Scientist: The site on our target, a Type I restriction enzyme R protein N-terminal domain-containing protein, mixes aromatic and aliphatic side chains with charged ones. How does a 63-residue minibinder cover the greasy parts while satisfying the polar groups beside them?

The target sequence is: MGLVIQAQLGEFMDQVSSGNIEIYNEYSIQFELAIFLRANLPIEYKIQLERNISYFGLDKENFLKKEMDIVVFNPDKKERHCIEIKNPTNGQFPEQMFSICKDIKFLEELVDAGFSDSYCLVVANNPLFYNNNGDEGIYRLFRKEKLLKGTIQKPTGKKDITYQLNNKYKIEWKDLSGTEKYFITTVIGK

The starting binder is: MPLYRFFREVSRRRSRRFVRRLLAAAIDALDEDAARSGEPISRGSYSAIYAALMAEYRRLRRR

In silico complex, binder last:
Amino acid sequence: MGLVIQAQLGEFMDQVSSGNIEIYNEYSIQFELAIFLRANLPIEYKIQLERNISYFGLDKENFLKKEMDIVVFNPDKKERHCIEIKNPTNGQFPEQMFSICKDIKFLEELVDAGFSDSYCLVVANNPLFYNNNGDEGIYRLFRKEKLLKGTIQKPTGKKDITYQLNNKYKIEWKDLSGTEKYFITTVIGK
Amino acid sequence: MPLYRFFREVSRRRSRRFVRRLLAAAIDALDEDAARSGEPISRGSYSAIYAALMAEYRRLRRR
């Protein structure tokens, strides 16, 4: 039986919402989540941060990213789960939305290469990520449709960089505190 | 100093790569302590984290 990491991510976010776990940036999310997983997962599973995908026999040149924020795997490495984290703050919101889509595509590449269910955790505190005022371009996907699908185009710059998603992913924004919300995208392994 | 505040201070003054290496070392130490003690989180877990953080911090500062 494989791990039910989606449930663990939900429980972690419940602890954040209740104030039992404090987060304030992407590093703190990564660190606190890793500790939470260690505390709640069977001891035979390994939890590592910033692990290069080559550790699992993958060629970095064929993937959008080379390192994983968190990887959880069993002793024979055949069950392996990647968790990618985004905590967008100030800056270029459309490019931050595009970066989230890049992470989801990377997870699709990993599961196509034999990874188990893998996850993207997004924590945002600016309503511009989930508010449906203005629905042009990539904003429409996050605010109005709340559905990531098809060809995702880079929203700014001169180059027509795209990610072609294999599947459709519904965005269900959940409350934390104040204007802070999160969602978890699961990319199903085979 | 609480580990939370240590990371906050270091993340302000150090590159993303530097901070990510510290985090990785800390979690490796946590996993090793869990395997050694037989408990997911033991009395020694945070001491192991702190020792690994400081060792990696010193290593990275030298070159």
């Amino acid at each position: 039986m494989g791990l039910v990491i989606q449930a663990q991510l939900g429980e972690f976010m419940d602890q954040v919402s209740s104030g039992n776990i404090e987060i304030y940036n992407e590093y703190s999310i990564q660190f606190e989540l890793a500790i939470f997983l260690r505390a709640n997962l069977p001891i035979e599973y390994k939890i590592q941060l910033e692990r290069n995908i080559s550790y699992f026999g993958l060629d970095k040149e064929n993937f959008l990213k080379k390192e994983m924020d968190i990887v959880v795997f069993n002793p024979d490495k055949k069950e392996r789960h990647c968790i990618e984290i985004k905590n967008p703050t100030n800056g270029q919101f459309p490019e931050q939305m595009f970066s989230i889509c890049k992470d989801i595509k990377f997870l699709e590449e990993l599961v196509d290469a034999g990874f188990s269910d893998s996850y993207c955790l997004v924590v945002a505190n600016n309503p511009l990520f989930y508010n449906n005022n203005g629905d042009e371009g990539i904003y429409r996907l996050f605010r109005k449709e709340k559905l990531l699908k098809g060809t995702i185009q880079k929203p700014t710059g001169k180059k027509d960089i795209t990610y072609q998603l294999n599947n459709k992913y519904k965005i269900e924004w959940k409350d934390l505190s104040g204007t802070e919300k999160y969602f978890i995208t699961t990319v199903i392994g085979k | 100093m609480p580990l939370y505040r240590f990371f906050r201070e270091v993340s302000r003054r150090r590159s993303r790569r530097f901070v990510r290496r510290l985090l990785a070392a800390a979690i490796d130490a946590l996993d090793e302590d869990a395997a050694r003690s037989g408990e997911p989180i033991s009395r020694g877990s945070y001491s192991a984290i702190y020792a690994a953080l400081m060792a990696e911090y010193r290593r990275l500062r030298r070159r």

Colleague: Each trial probes that by altering the best design so far. All the structures and binding effects here are predicted by computation, and none is measured.

Scientist: Can you tell me whether p.Arg14Leu/p.Ala35Glu damages the interface?

Colleague: No, binding is predicted to hold. Binder position 14, in a loop, has no steady target contact either way. On helix 2, Ala35 only grazes target Ile43, whereas Glu35 forms a salt bridge with target Lys46. Binder Arg20 loses its bridge to target Glu26, so gains and losses may cancel. The starting design stays.

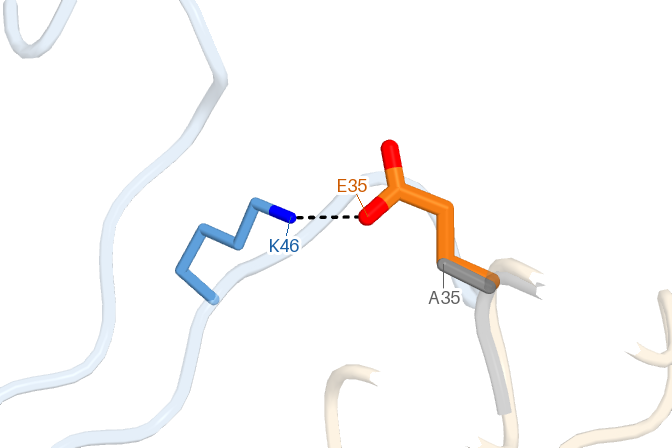
The p.Ala35Glu substitution beside target Lys46, with the old side chain gray, the new one orange and the target residue blue. Dashes in these pictures mark polar contacts in a single prediction; only those that persist from model to model count as bonds in the text.

Scientist: Is binding preserved, improved or reduced following p.Asp31Tyr?

Colleague: Greatly reduced, in the prediction. Asp31, on helix 2, makes a salt bridge with target Arg38 and a hydrogen bond to the backbone of target Ile47. Tyrosine makes neither and only brushes that area. The spot seems to suit a compact carboxylate, and Asp31 stays.

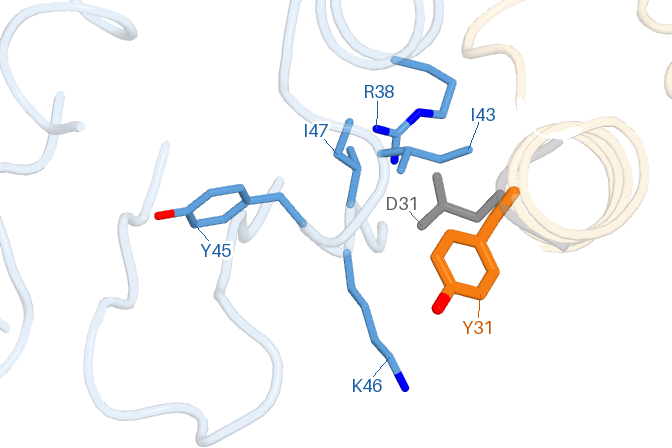
The p.Asp31Tyr substitution with target Arg38, Ile43, Tyr45, Lys46 and Ile47.

Scientist: Would the p.Phe7Met/p.Ile41Arg variant bind less well than the best design so far?

Colleague: Yes, far less well by prediction, so it is dropped. Phe7 on helix 1 rests against target Phe31, and loop residue Ile41 against target Ala39. The variant cannot be placed reliably on the target, so its contacts are unknown. Losing a ring or putting charge on a nonpolar patch could each be responsible.

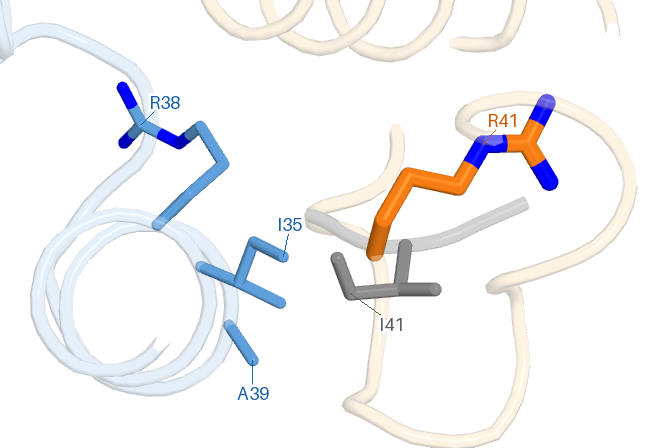
The p.Ile41Arg substitution with target Ile35, Arg38 and Ala39.

Scientist: Does p.Ala24Ser/p.Ile27His compromise binding?

Colleague: No, predicted binding is about equal. Both sit on helix 2. Ser24 keeps alanine's contact with target Leu49 and adds a hydrogen bond to its backbone. His27 gives up isoleucine's contact with target Phe31 but hydrogen-bonds to the backbone of target Ile47. These bonds may offset lost packing, including that of binder Leu30. Neither substitution is kept.

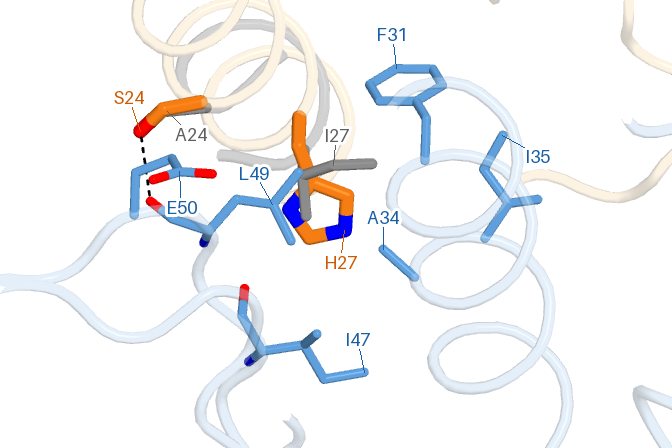
The p.Ala24Ser/p.Ile27His substitutions with target Phe31, Ala34, Ile47, Leu49 and Glu50.

Scientist: Does p.Arg20Tyr/p.Ala35Leu damage the interface?

Colleague: Yes, predicted binding suffers badly, and the pair is discarded. Arg20 on helix 2 forms salt bridges with target Glu26, Glu50 and Asp69. Tyrosine packs there and hydrogen-bonds to Glu26, but offers no positive charge. Leu35, like alanine, hardly reaches target Ile43. The lost charge is the likelier cause, though it is not isolated.

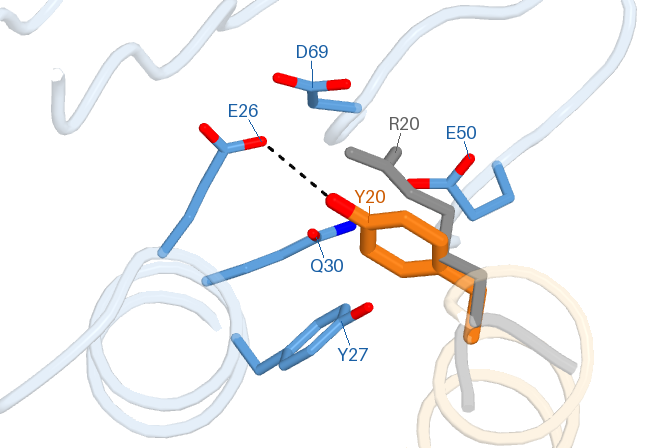
The p.Arg20Tyr substitution with target Glu26, Tyr27, Gln30, Glu50 and Asp69.

Scientist: Is binding preserved, improved or reduced with p.Arg20Asn/p.Ile41Tyr?

Colleague: The prediction is sharply reduced binding, with no trustworthy bound arrangement. Asparagine is short and neutral, probably a poor replacement for arginine at the target's acidic cluster. The bulkier loop residue near target Ala39 may also contribute. Neither goes forward.

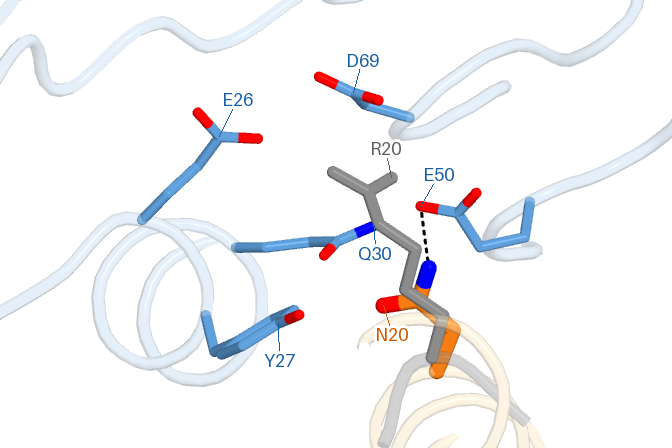
The p.Arg20Asn substitution with target Glu26, Tyr27, Gln30, Glu50 and Asp69.

Scientist: Would the p.Val19Phe variant bind less well?

Colleague: Yes, it is expected to bind much less well, so valine stays. Either residue at this helix 2 position lies against target Tyr27. Binder Tyr4 loses a hydrogen bond to target Glu22, but that also happens without penalty in p.Ala24Ser/p.Ile27His. The contacts don't explain the drop; the ring may simply be too large.

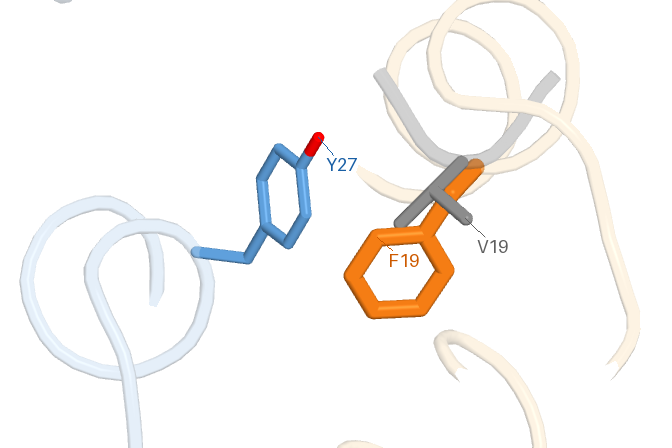
The p.Val19Phe substitution beside target Tyr27.

Scientist: Does p.Leu23Tyr/p.Ile49Val compromise binding relative to the best design so far?

Colleague: Yes, severely in the model, and both are set aside. Leu23 on helix 2 nestles against target Tyr27 and Phe31, while Ile49 on helix 3 just skims Phe31. No dependable complex emerges for the variant. A larger, more polar tyrosine may fit poorly against those rings, though shortening Ile49 could matter too.

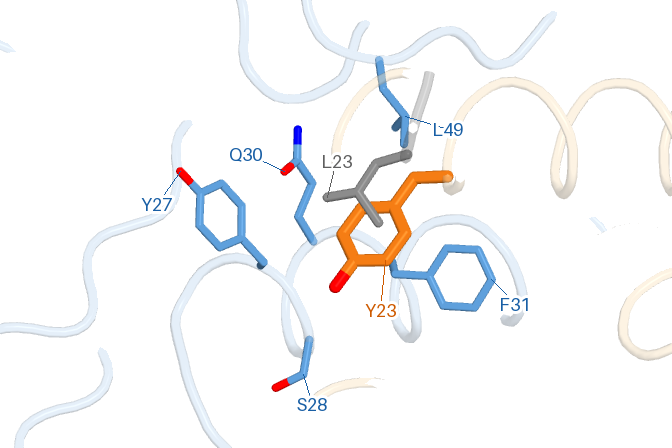
The p.Leu23Tyr substitution with target Tyr27, Ser28, Gln30, Phe31 and Leu49.

Scientist: Can you tell me whether p.Phe7Tyr damages the interface?

Colleague: No, it is predicted to benefit binding. The helix 1 ring keeps its contact with target Phe31, now also meets target Ser28 and Glu32, and hydrogen-bonds to Glu32. Tyrosine plausibly suits this boundary because its ring covers nonpolar surface while its hydroxyl reaches a carboxylate. Elsewhere, binder Ile49 gains contact with target Ile35, and binder Arg16 loses its bridge to target Glu26. This becomes the best design so far.

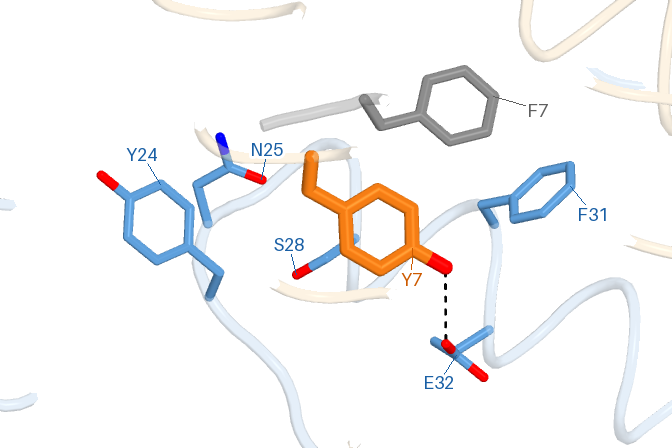
The p.Phe7Tyr substitution with target Tyr24, Asn25, Ser28, Phe31 and Glu32.

Scientist: Is binding preserved, improved or reduced following p.Tyr7Ala?

Colleague: Heavily reduced, by prediction, and the binder has no reliable placement. A methyl group presumably cannot replace the ring against target Phe31, and it has no hydroxyl for target Glu32. Tyr7 is retained.

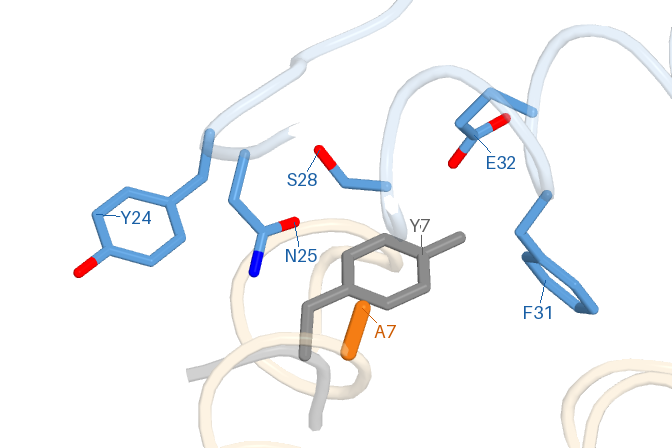
The p.Tyr7Ala substitution with target Tyr24, Asn25, Ser28, Phe31 and Glu32.

Scientist: Would p.Arg16Leu/p.Ala34Leu bind less well than the best design so far?

Colleague: Yes, computed binding is far weaker, so both are dropped. On helix 2, Arg16 now only grazes target Tyr27, and Ala34 grazes target Arg38 and Ile43. Such light contacts don't explain the result, and the variant's structure is too uncertain to interpret. Crowding at binder position 34 is one possibility.

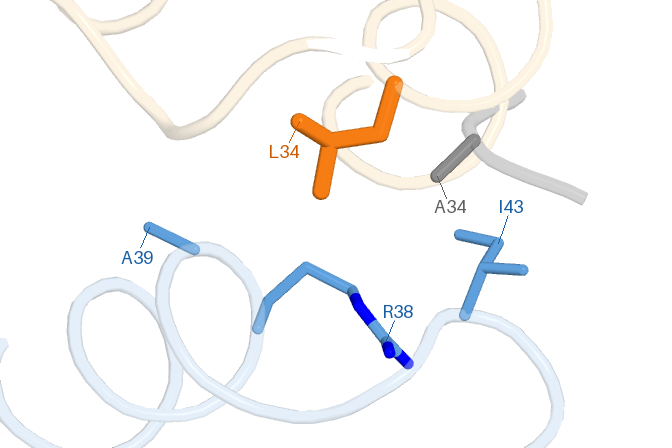
The p.Ala34Leu substitution with target Arg38, Ala39 and Ile43.

Scientist: Does p.Leu3Gln/p.Asp28Ser compromise binding?

Colleague: Yes, it is predicted to, and neither is kept. Position 3 on helix 1 scarcely touches target Glu32 with either side chain. Asp28 on helix 2 brushes target Ile47 and Gln48, while serine makes no steady contact. Binder Tyr7 loses its packing against target Glu32, which hints at an indirect effect without settling the cause.

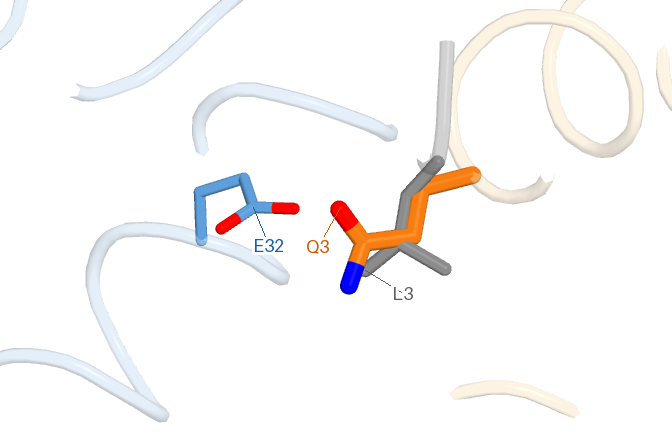
The p.Leu3Gln substitution beside target Glu32.

Scientist: Would p.Arg8Gly damage the interface?

Colleague: Yes, binding is expected to suffer greatly. Arg8 on helix 1 lies against target Tyr24, which glycine can hardly reach. Glycine also tends to destabilize helices, so both lost packing and a looser helix may contribute. Arg8 stays.

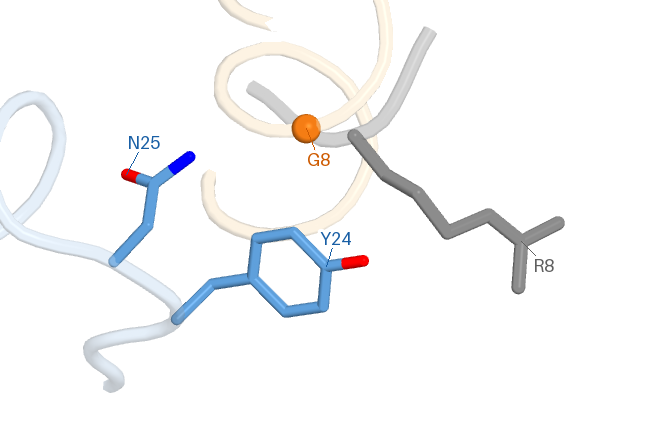
The p.Arg8Gly substitution with target Tyr24 and Asn25.

Scientist: Is binding preserved, improved or reduced after p.Ile27Met/p.Ala35Arg?

Colleague: Improved, in the prediction. On helix 2, Ile27 touches target Phe31, Ala34 and Leu49. Methionine leaves Phe31, keeps the others and reaches target Arg38 and Ile47, perhaps because a longer, flexible chain fits between the target's helix and strand. Where Ala35 only skims target Ile43, Arg35 leans on target Lys46, although its charge sits near the like charge of target Arg38. Neither substitution can be credited alone, and both join Tyr7 in the best design so far.

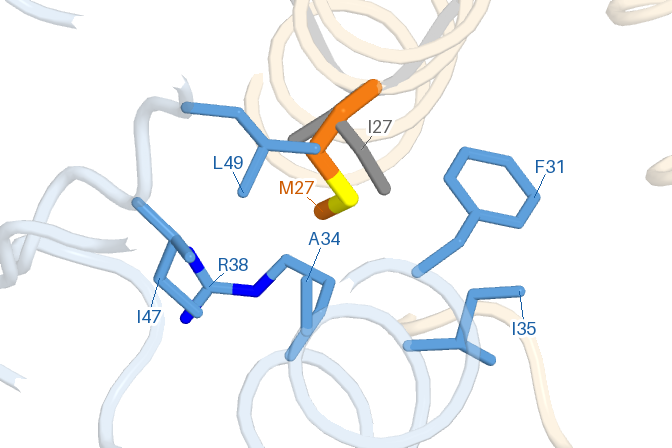
The p.Ile27Met substitution with target Phe31, Ala34, Ile35, Arg38, Ile47 and Leu49.

Scientist: Would the p.Val19Ile/p.Arg43Tyr variant bind less well?

Colleague: No, about as well, as modelled. Ile19 keeps valine's contact with target Tyr27, suggesting room for a slightly larger aliphatic group. In the loop, Arg43 touches target Ile21 and tyrosine loses that contact, apparently at little cost. The pair is not adopted.

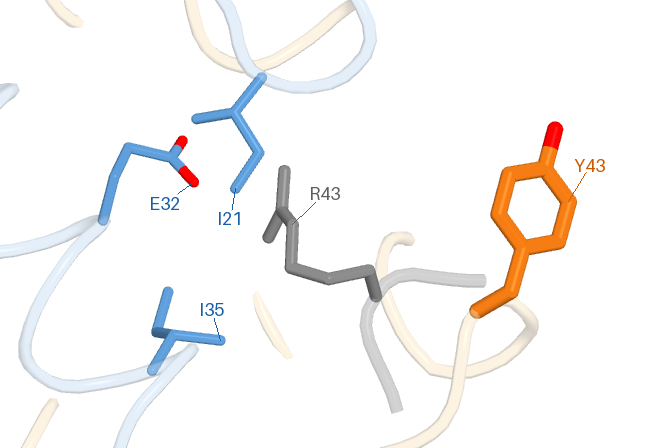
The p.Arg43Tyr substitution with target Ile21, Glu32 and Ile35.

Scientist: Does p.Arg8Lys compromise binding relative to the best design so far?

Colleague: No, it is predicted to match it. Lysine lies against target Tyr24 as arginine does, though binder Arg20 loses contact with target Tyr27. Taken with the glycine result, this suggests that a long side chain matters here; whether it needs a charge is untested. Arg8 remains.

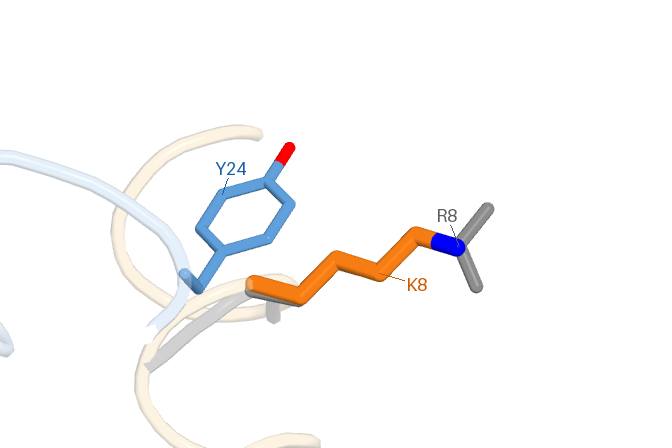
The p.Arg8Lys substitution beside target Tyr24.

Scientist: Which design is best overall?

Colleague: The one carrying p.Phe7Tyr/p.Ile27Met/p.Ala35Arg. It is predicted to bind far better than the starting design, and its interface is modelled with confidence.

Its sequence is: MPLYRFYREVSRRRSRRFVRRLLAAAMDALDEDARRSGEPISRGSYSAIYAALMAEYRRLRRR

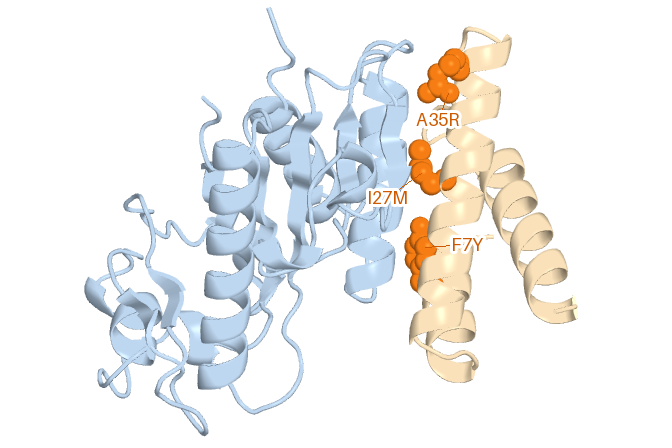
The whole final complex, with the target pale blue, the binder pale orange and the side chains that differ from the start as orange spheres.

Scientist: So what does this target want from a binder?

Colleague: The predictions favor a nonpolar center with matched polar groups around it. Binder position 7 does best with tyrosine, covering target Phe31 and hydrogen-bonding to target Glu32. Aliphatic residues at 19 and 23 suit target Tyr27, with Leu23 also meeting Phe31, and arginine or lysine at 8 suits target Tyr24. Met27, reaching toward target Ile47 and Leu49, is favored together with Arg35. For charge pairing, the predictions favor Arg20 at the acidic cluster around target Glu50, and Asp31 opposite target Arg38.

They disfavor cutting back binder positions 7 or 8 to tiny residues, and placing aromatic rings at 19 or 31. Neutral residues at 20, tyrosine at 23, leucines at 16 and 34, and replacements for Ile41 also look risky, as to a lesser degree do Gln3 and Ser28, though that evidence comes only from paired substitutions.